Target, a cupin type-2 domain-containing protein: MSDTTVMKVSSGRSPTGQMGQKYLASGIQVSMRLWEREPPGDAKQPTARDYETVGFVIAGRAELLIEGQMVRLEPGDSWTVPKGASHAYKIIEPFTAVEATSPPAGVHGRDETGATPSGKT

Starting binder, an 88-residue minibinder: SNNEKEIARLEAEKDAIERRMIDIAMKALFIMAAYGQKAREMIKNGASKKELRALNREMQRETAPYFERNAKLLKKLKRVEAKIAALS

Predicted starting complex, target first:
Amino acid sequence: MSDTTVMKVSSGRSPTGQMGQKYLASGIQVSMRLWEREPPGDAKQPTARDYETVGFVIAGRAELLIEGQMVRLEPGDSWTVPKGASHAYKIIEPFTAVEATSPPAGVHGRDETGATPSGKT
Amino acid sequence: SNNEKEIARLEAEKDAIERRMIDIAMKALFIMAAYGQKAREMIKNGASKKELRALNREMQRETAPYFERNAKLLKKLKRVEAKIAALS
């Protein structure tokens, strides 16, 4: 059974901390992706990936359907998709967000959450 | 027209704010992804739920300053967007 924990973090106050690069700079493999003004569209069929995704919303709105839950994504929100979690995105307003994946998502040229829900037109 | 020039200036300001937010988010997400990898290794080694929650709180402490900076930039971005809307 895969880990299906979904996390969403809104903006918040916190003590000063160290940069993660200093803590884990060596030995970490991460891919970064940019969603840039992804157009509104219907959710695609849920998919599951062999990597974990974390993301942060810059602009727009999306709905993340994950393991039967609906999570709204708005500017300033962060989210996670655990490895193996069934999920799909529905873009509501042109959506700009940054994603990181671990292990790297794009090594094999497979579909990536950062590339879209690919709107078929 | 004067509106067209001002809209263009405001659009450039919007783009600059978004680029700053992207750069800041990339740093925070790099940290979060590294903590995610550590969590997976800890799970493989039998870590308790209490230990995993403590790791998550540490991650939140480390990333909070970045999200706080982006929260301030988001407020500025919304003001710029409102000005564009008022002129459009």

The site was a largely hydrophobic face formed by the target's β-strands and neighbouring loops. Binder helix 1 ran across it, with E18, M21 and I22 against target I58, A25 and L29 over target F56 and V98, and F30 and A33 against target V30. From helix 2, binder F67 and N70 met target F56, and binder L74 met target P75. All structures and effects on binding described here came from computation rather than experiment.

## Variant 1: M21R, A34Q, L74F

In the starting binder, M21 lay against target I58, L74 rested on target P75, and A34 had no consistent partner. Swapping all three was predicted to be strongly deleterious. No reliable pose emerged. A charge beside I58 or a ring beside P75 may have fitted poorly, but this variant could not separate the causes.

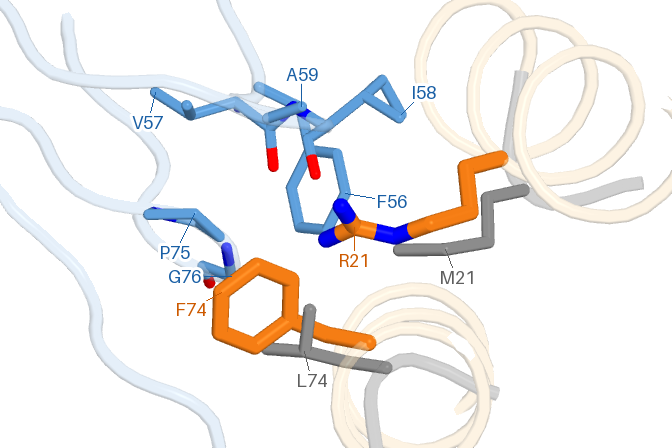
M21R and L74F overlaid on the earlier pose near target I58 and P75, with old side chains gray, new ones orange and target residues blue. These views use one predicted model apiece and draw its polar contacts as dashes; the description keeps to bonds found in a majority of the models.

## Variant 2: I22Y

Binder I22 nestled among target L34, I58 and V98. With tyrosine there, the design ranked far worse than the start and could not be placed with confidence. This aliphatic cluster probably had little room for a large ring with a polar tip.

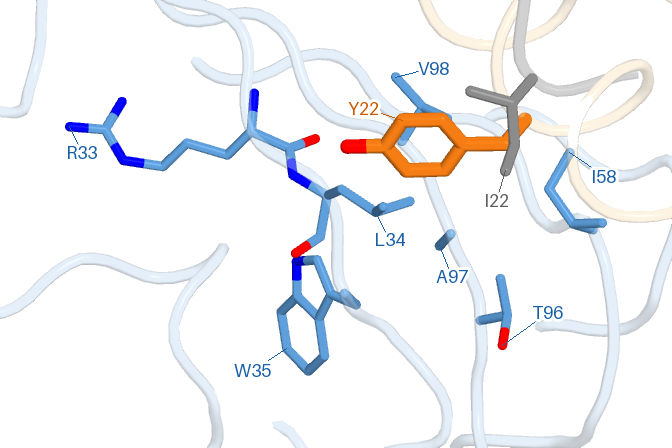
I22Y overlaid on the earlier pose, among target L34, I58 and V98.

## Variant 3: L29I, R40Y, E68D

Binder L29 covered target V54, G55, F56, V98 and E99, whereas R40 only grazed target E52, and E68 target R13 and S14. The swaps gave a large predicted loss, and the binding mode became uncertain. Isoleucine branches closer to the backbone than leucine and may have fitted badly over G55, although the other swaps could also have contributed.

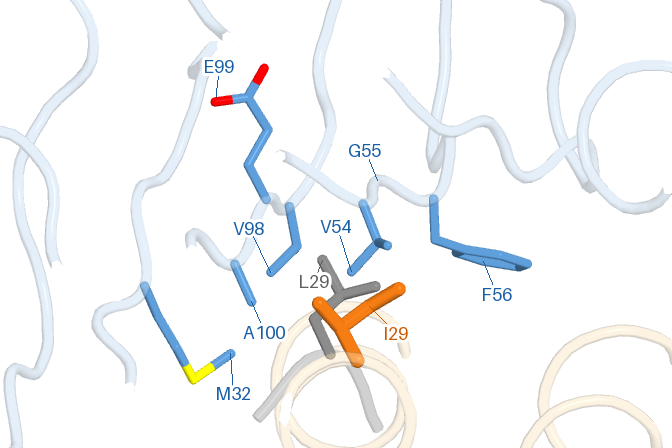
L29I with target V54, G55, F56 and V98.

## Variant 4: R40D, Y66E, A71Y

Of these binder positions, only R40 reached the target, brushing its E52. The variant ranked worse than the start. In a shifted pose, binder Y71 met target S11 and binder Q37 met target Q29, while neither new acid found a steady partner. Replacing a positive charge with a negative one near E52 may have been unfavorable, but that swap was not tested alone.

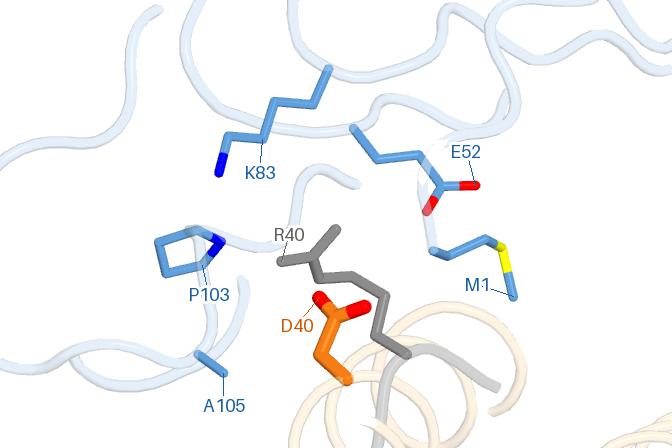
R40D with target E52 and K83.

## Variant 5: K14Y

Binder K14, on helix 1, made no lasting contact with the target. Tyrosine in its place was predicted to be deleterious. The ring only skimmed target A59, the pose moved, and binder E18 lost target I58. A new contact between binder Q37 and target Q29 apparently did not compensate.

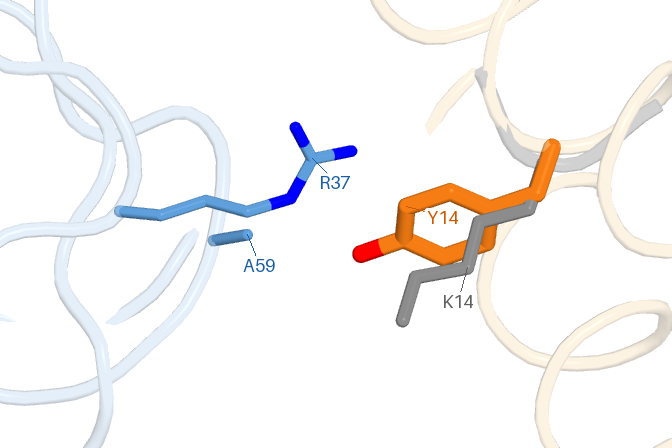
K14Y with target R37 and A59.

## Variant 6: L74W

This swap put tryptophan where binder L74 had rested on target P75. A large predicted loss followed, with no dependable model of the complex. Aromatic rings often stack well on proline, but the indole was probably too bulky for this spot.

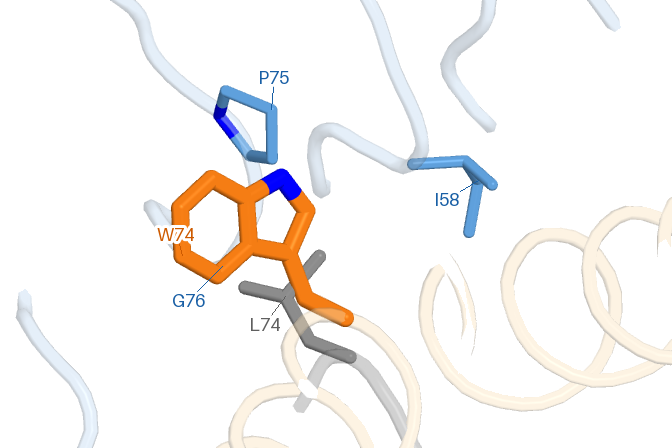
L74W overlaid on the earlier pose, beside target I58, P75 and G76.

## Variant 7: Q37R, R40F, L77M

Binder Q37 hydrogen-bonded to target S102, while R40 and L77 lightly touched target E52 and I58, respectively. The triple swap ranked far worse than the start. Its pose was unresolved, so no contacts were available to explain the result or single out a swap.

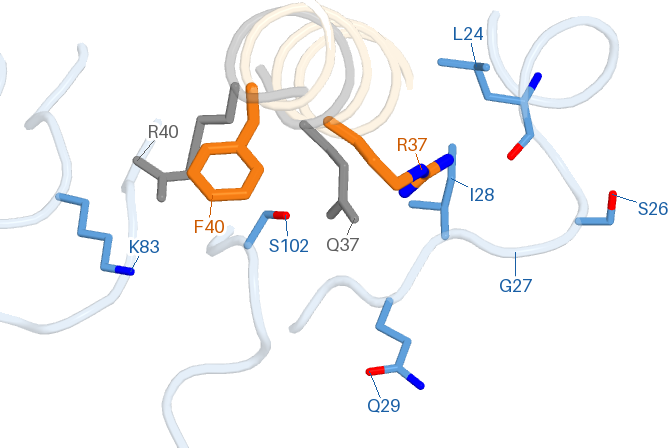
Q37R and R40F overlaid on the earlier pose, near target I28, K83 and S102.

## Variant 8: M21H

Binder M21, which leaned on target I58, was changed alone to histidine. The swap was predicted to be highly deleterious and left no trustworthy pose. A rigid, polar ring was presumably a poor substitute for a flexible, nonpolar chain against isoleucine.

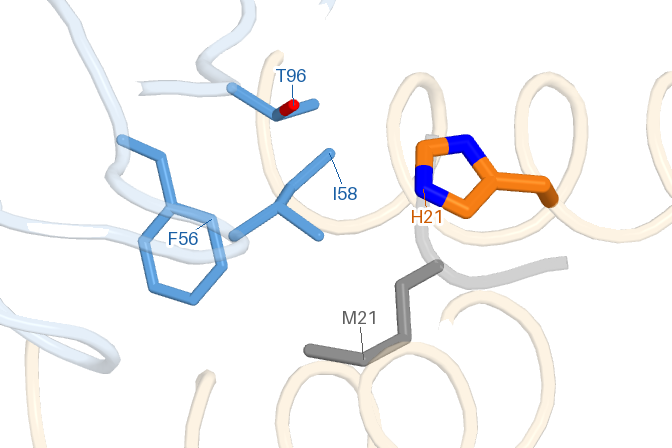
M21H with target F56, I58 and T96.

## Variant 9: F30H, Q37E, K38S

Before these swaps, binder F30 covered target V30, Q37 bonded to target S102, and K38 had no stable partner. The result was a large predicted loss, and the binder's position could not be established. Reduced hydrophobic cover over V30 was one possible cause, and the more negative charge on this stretch of helix was another.

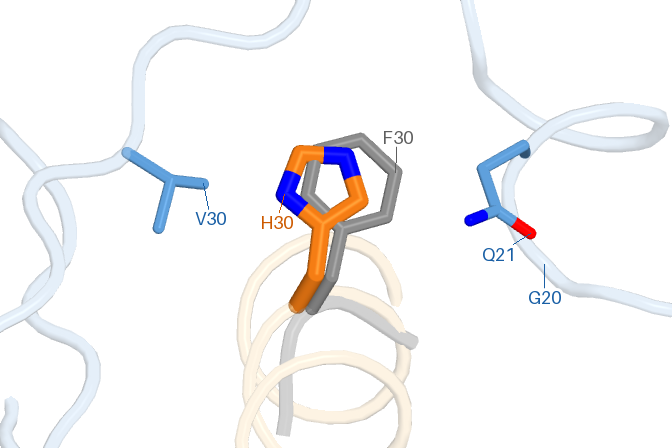
F30H overlaid on the earlier pose, near target G20, Q21 and V30.

## Variant 10: L29P

Proline replaced binder L29, which spanned the target strands bearing V54 to F56 and V98 to E99. The variant ranked far worse and yielded no convincing pose, leaving the start as the running best. Proline lacks the backbone NH needed for helical hydrogen bonding, so it probably distorted helix 1 as well as removing central packing.

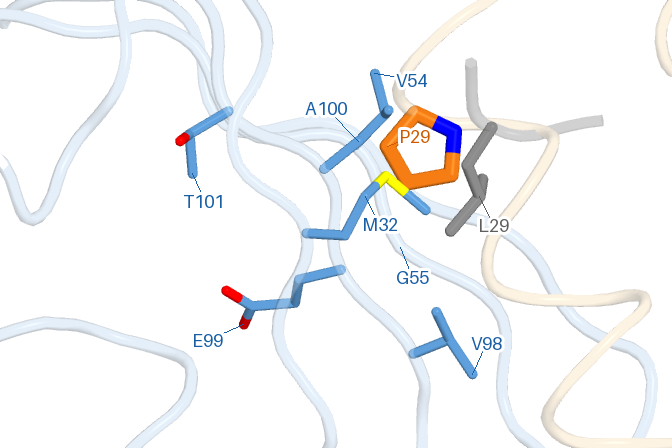
L29P overlaid on the earlier pose, over target V54, G55, V98 and E99.

## Variant 11: A33M

Binder A33 touched only target V30. Lengthening it to methionine brought a large predicted gain, and this variant became the running best. M33 kept V30 and also reached target E52, V54, A100, T101 and S102. The pose shifted, and binder F30 picked up target M32. The flexible, nonpolar side chain most likely filled a hollow that alanine had left empty.

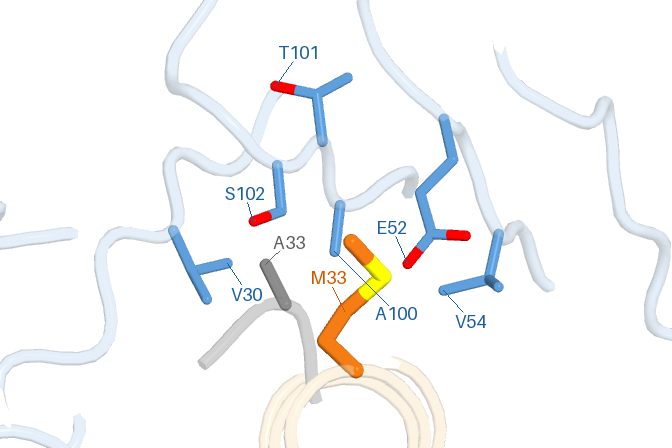
A33M among target V30, E52, V54, A100, T101 and S102.

## Variant 12: L77Y

With A33M carried forward, tyrosine replaced binder L77, a marginal neighbour of target I58. This ranked far worse than the running best. Y77 merely grazed target A59, and the binder moved, although its L29 gained target A100. The larger ring may have disturbed the seating of the helices while adding little packing of its own.

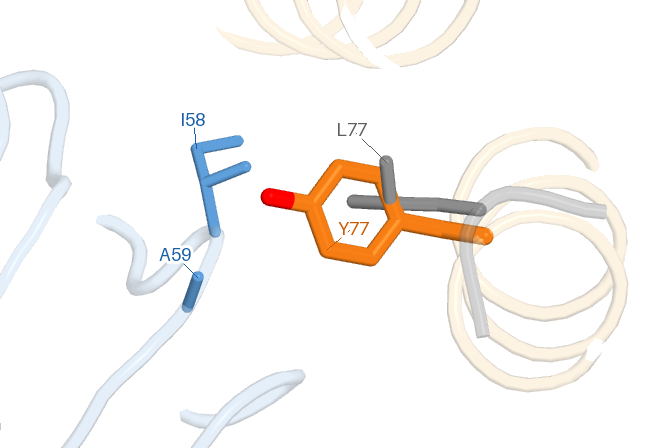
L77Y with target I58 and A59.

## Variant 13: M21I

Binder M21, still against target I58, was swapped for isoleucine. The outcome was a predicted loss. I21 touched target F56 and I58, and binder M32 and L74 gained contacts, but binder E18 lost target I58, and binder I22 and A25 both lost target V98. The branched side chain may have redistributed packing at the expense of more useful contacts.

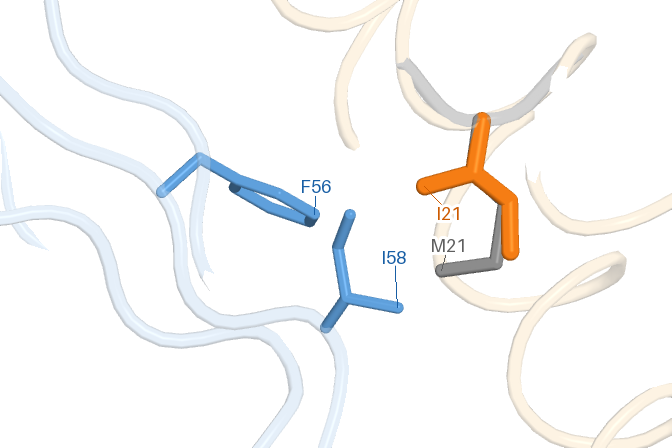
M21I beside target F56 and I58, with the old binder overlaid on the new pose.

## Variant 14: E18Q

Binder E18, which also lay against target I58, was exchanged for its amide counterpart. The swap was predicted to be beneficial and joined A33M in the running best. Q18 touched the same residue, so contacts alone did not explain the gain. An uncharged group may have been less costly to shield from water beside a hydrophobic side chain.

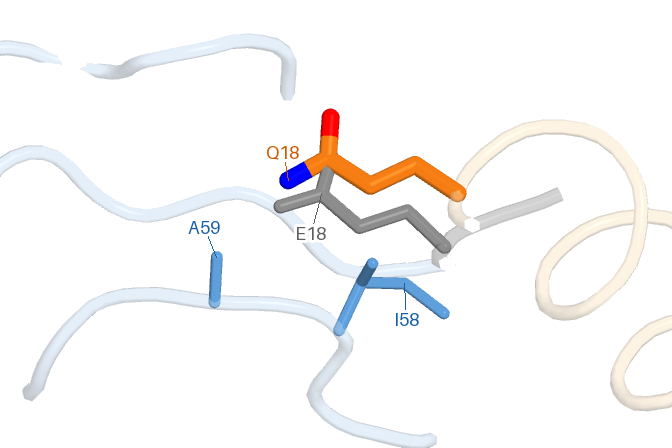
E18Q with target I58 and A59.

## Variant 15: Q37A

In the running best, binder Q37 now rested against target I28. Trimming it to alanine was predicted to be neutral, and glutamine was retained. A37 still touched I28, suggesting that the amide contributed little in this pose.

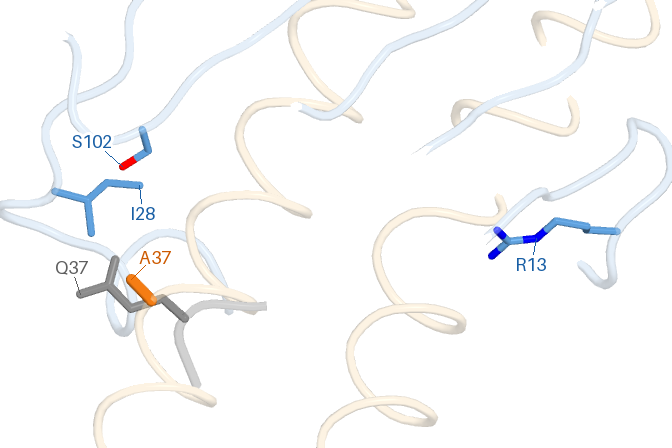
Q37A with target R13, I28 and S102.

## Variant 16: A34L, K38E, L77V

By this stage binder A34 sat against target Y23, K38 brushed the same residue, and L77 just reached target I58. The combination ranked better, and all three swaps entered the running best. The pose shifted, with binder L34 against target I28 and neither E38 nor V77 in steady contact. Aliphatic packing on I28 was a plausible source of the gain, though no swap was isolated.

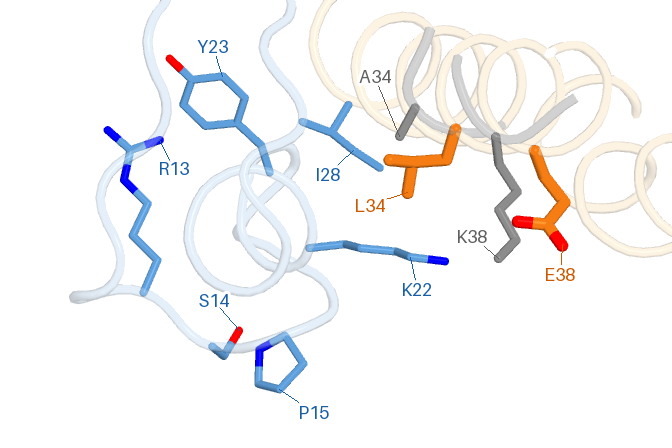
A34L and K38E with target K22, Y23 and I28.

## Variant 17: L74F

Phenylalanine, earlier part of a triple swap, was now placed alone at binder L74, opposite target P75. The predicted loss was large. F74 kept P75, but the pose moved, and binder M26 gained target V98. Together with L74W, this suggested that the position suited leucine's shape better than a broad, rigid ring.

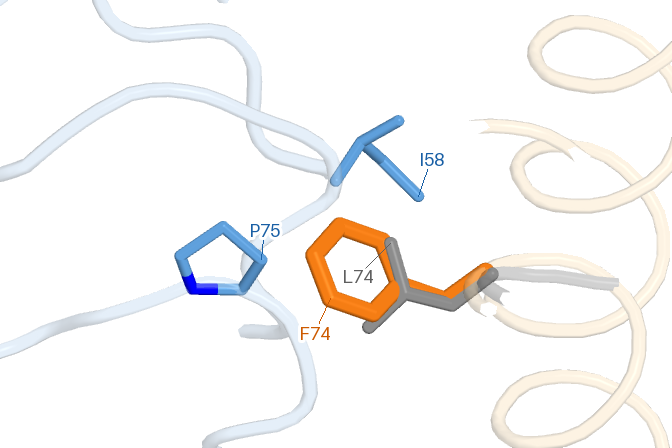
L74F near target I58 and P75, with the old binder overlaid on the new pose.

## Variant 18: L29M, F30W, L34F

Binder L29 lay over the strands around target G55, F30 met target V30, and binder L34 met target I28. Changing them together was predicted to be deleterious. In a shifted pose, M29 traded target F56 for A100, W30 added target M32, and F34 left I28 for target K22, Y23 and S26. Binder I31 and Y66 reached target M19, while target V98 gained binder M26 but lost binder A25. The added bulk may have broadened the interface while loosening its centre, but individual effects could not be assigned.

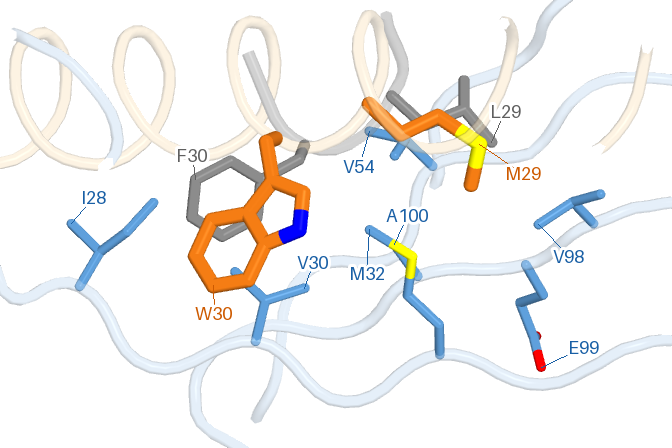
L29M and F30W near target V30, M32, V54 and A100, with the old binder overlaid on the new pose.

## Final design

The overall best was variant 16, carrying E18Q, A33M, A34L, K38E and L77V. It ranked far better than the start, and its interface was predicted with confidence.

Final sequence: SNNEKEIARLEAEKDAIQRRMIDIAMKALFIMMLYGQEAREMIKNGASKKELRALNREMQRETAPYFERNAKLLKKVKRVEAKIAALS

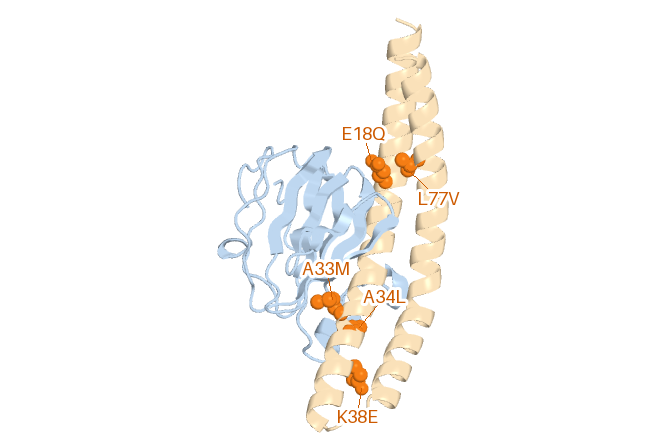
The final complex, with the target pale blue, the binder pale orange and side chains that differ from the start as orange spheres.

## What the target wants from a binder

The predictions favored a helix presenting closely fitted, nonpolar side chains to the target's strands. Binder I22, A25 and L29 formed the centre over target F56, I58 and V98, with M26 on target M32 and F30 on target V30. Helix 2 added F67 and N70 on target F56 and a leucine at 74 on target P75. The clearest predicted gain came from a long, flexible methionine at binder position 33, reaching toward target V54 and A100.

At the edges, the predictions favored neutral glutamine over glutamate at binder position 18, and methionine over histidine or isoleucine at 21, although M21 was not among the final contacts. Binder position 37 tolerated alanine. Binder L34 on target I28 and a salt bridge from binder R40 to target E52 both featured in the final model, but neither was tested alone.

The predictions argued against proline at binder position 29 and against the aromatic side chains tried at 14, 21, 22, 74 and 77. Several variants gained contacts yet ranked worse, so extra bulk appeared useful only where the target had room for it.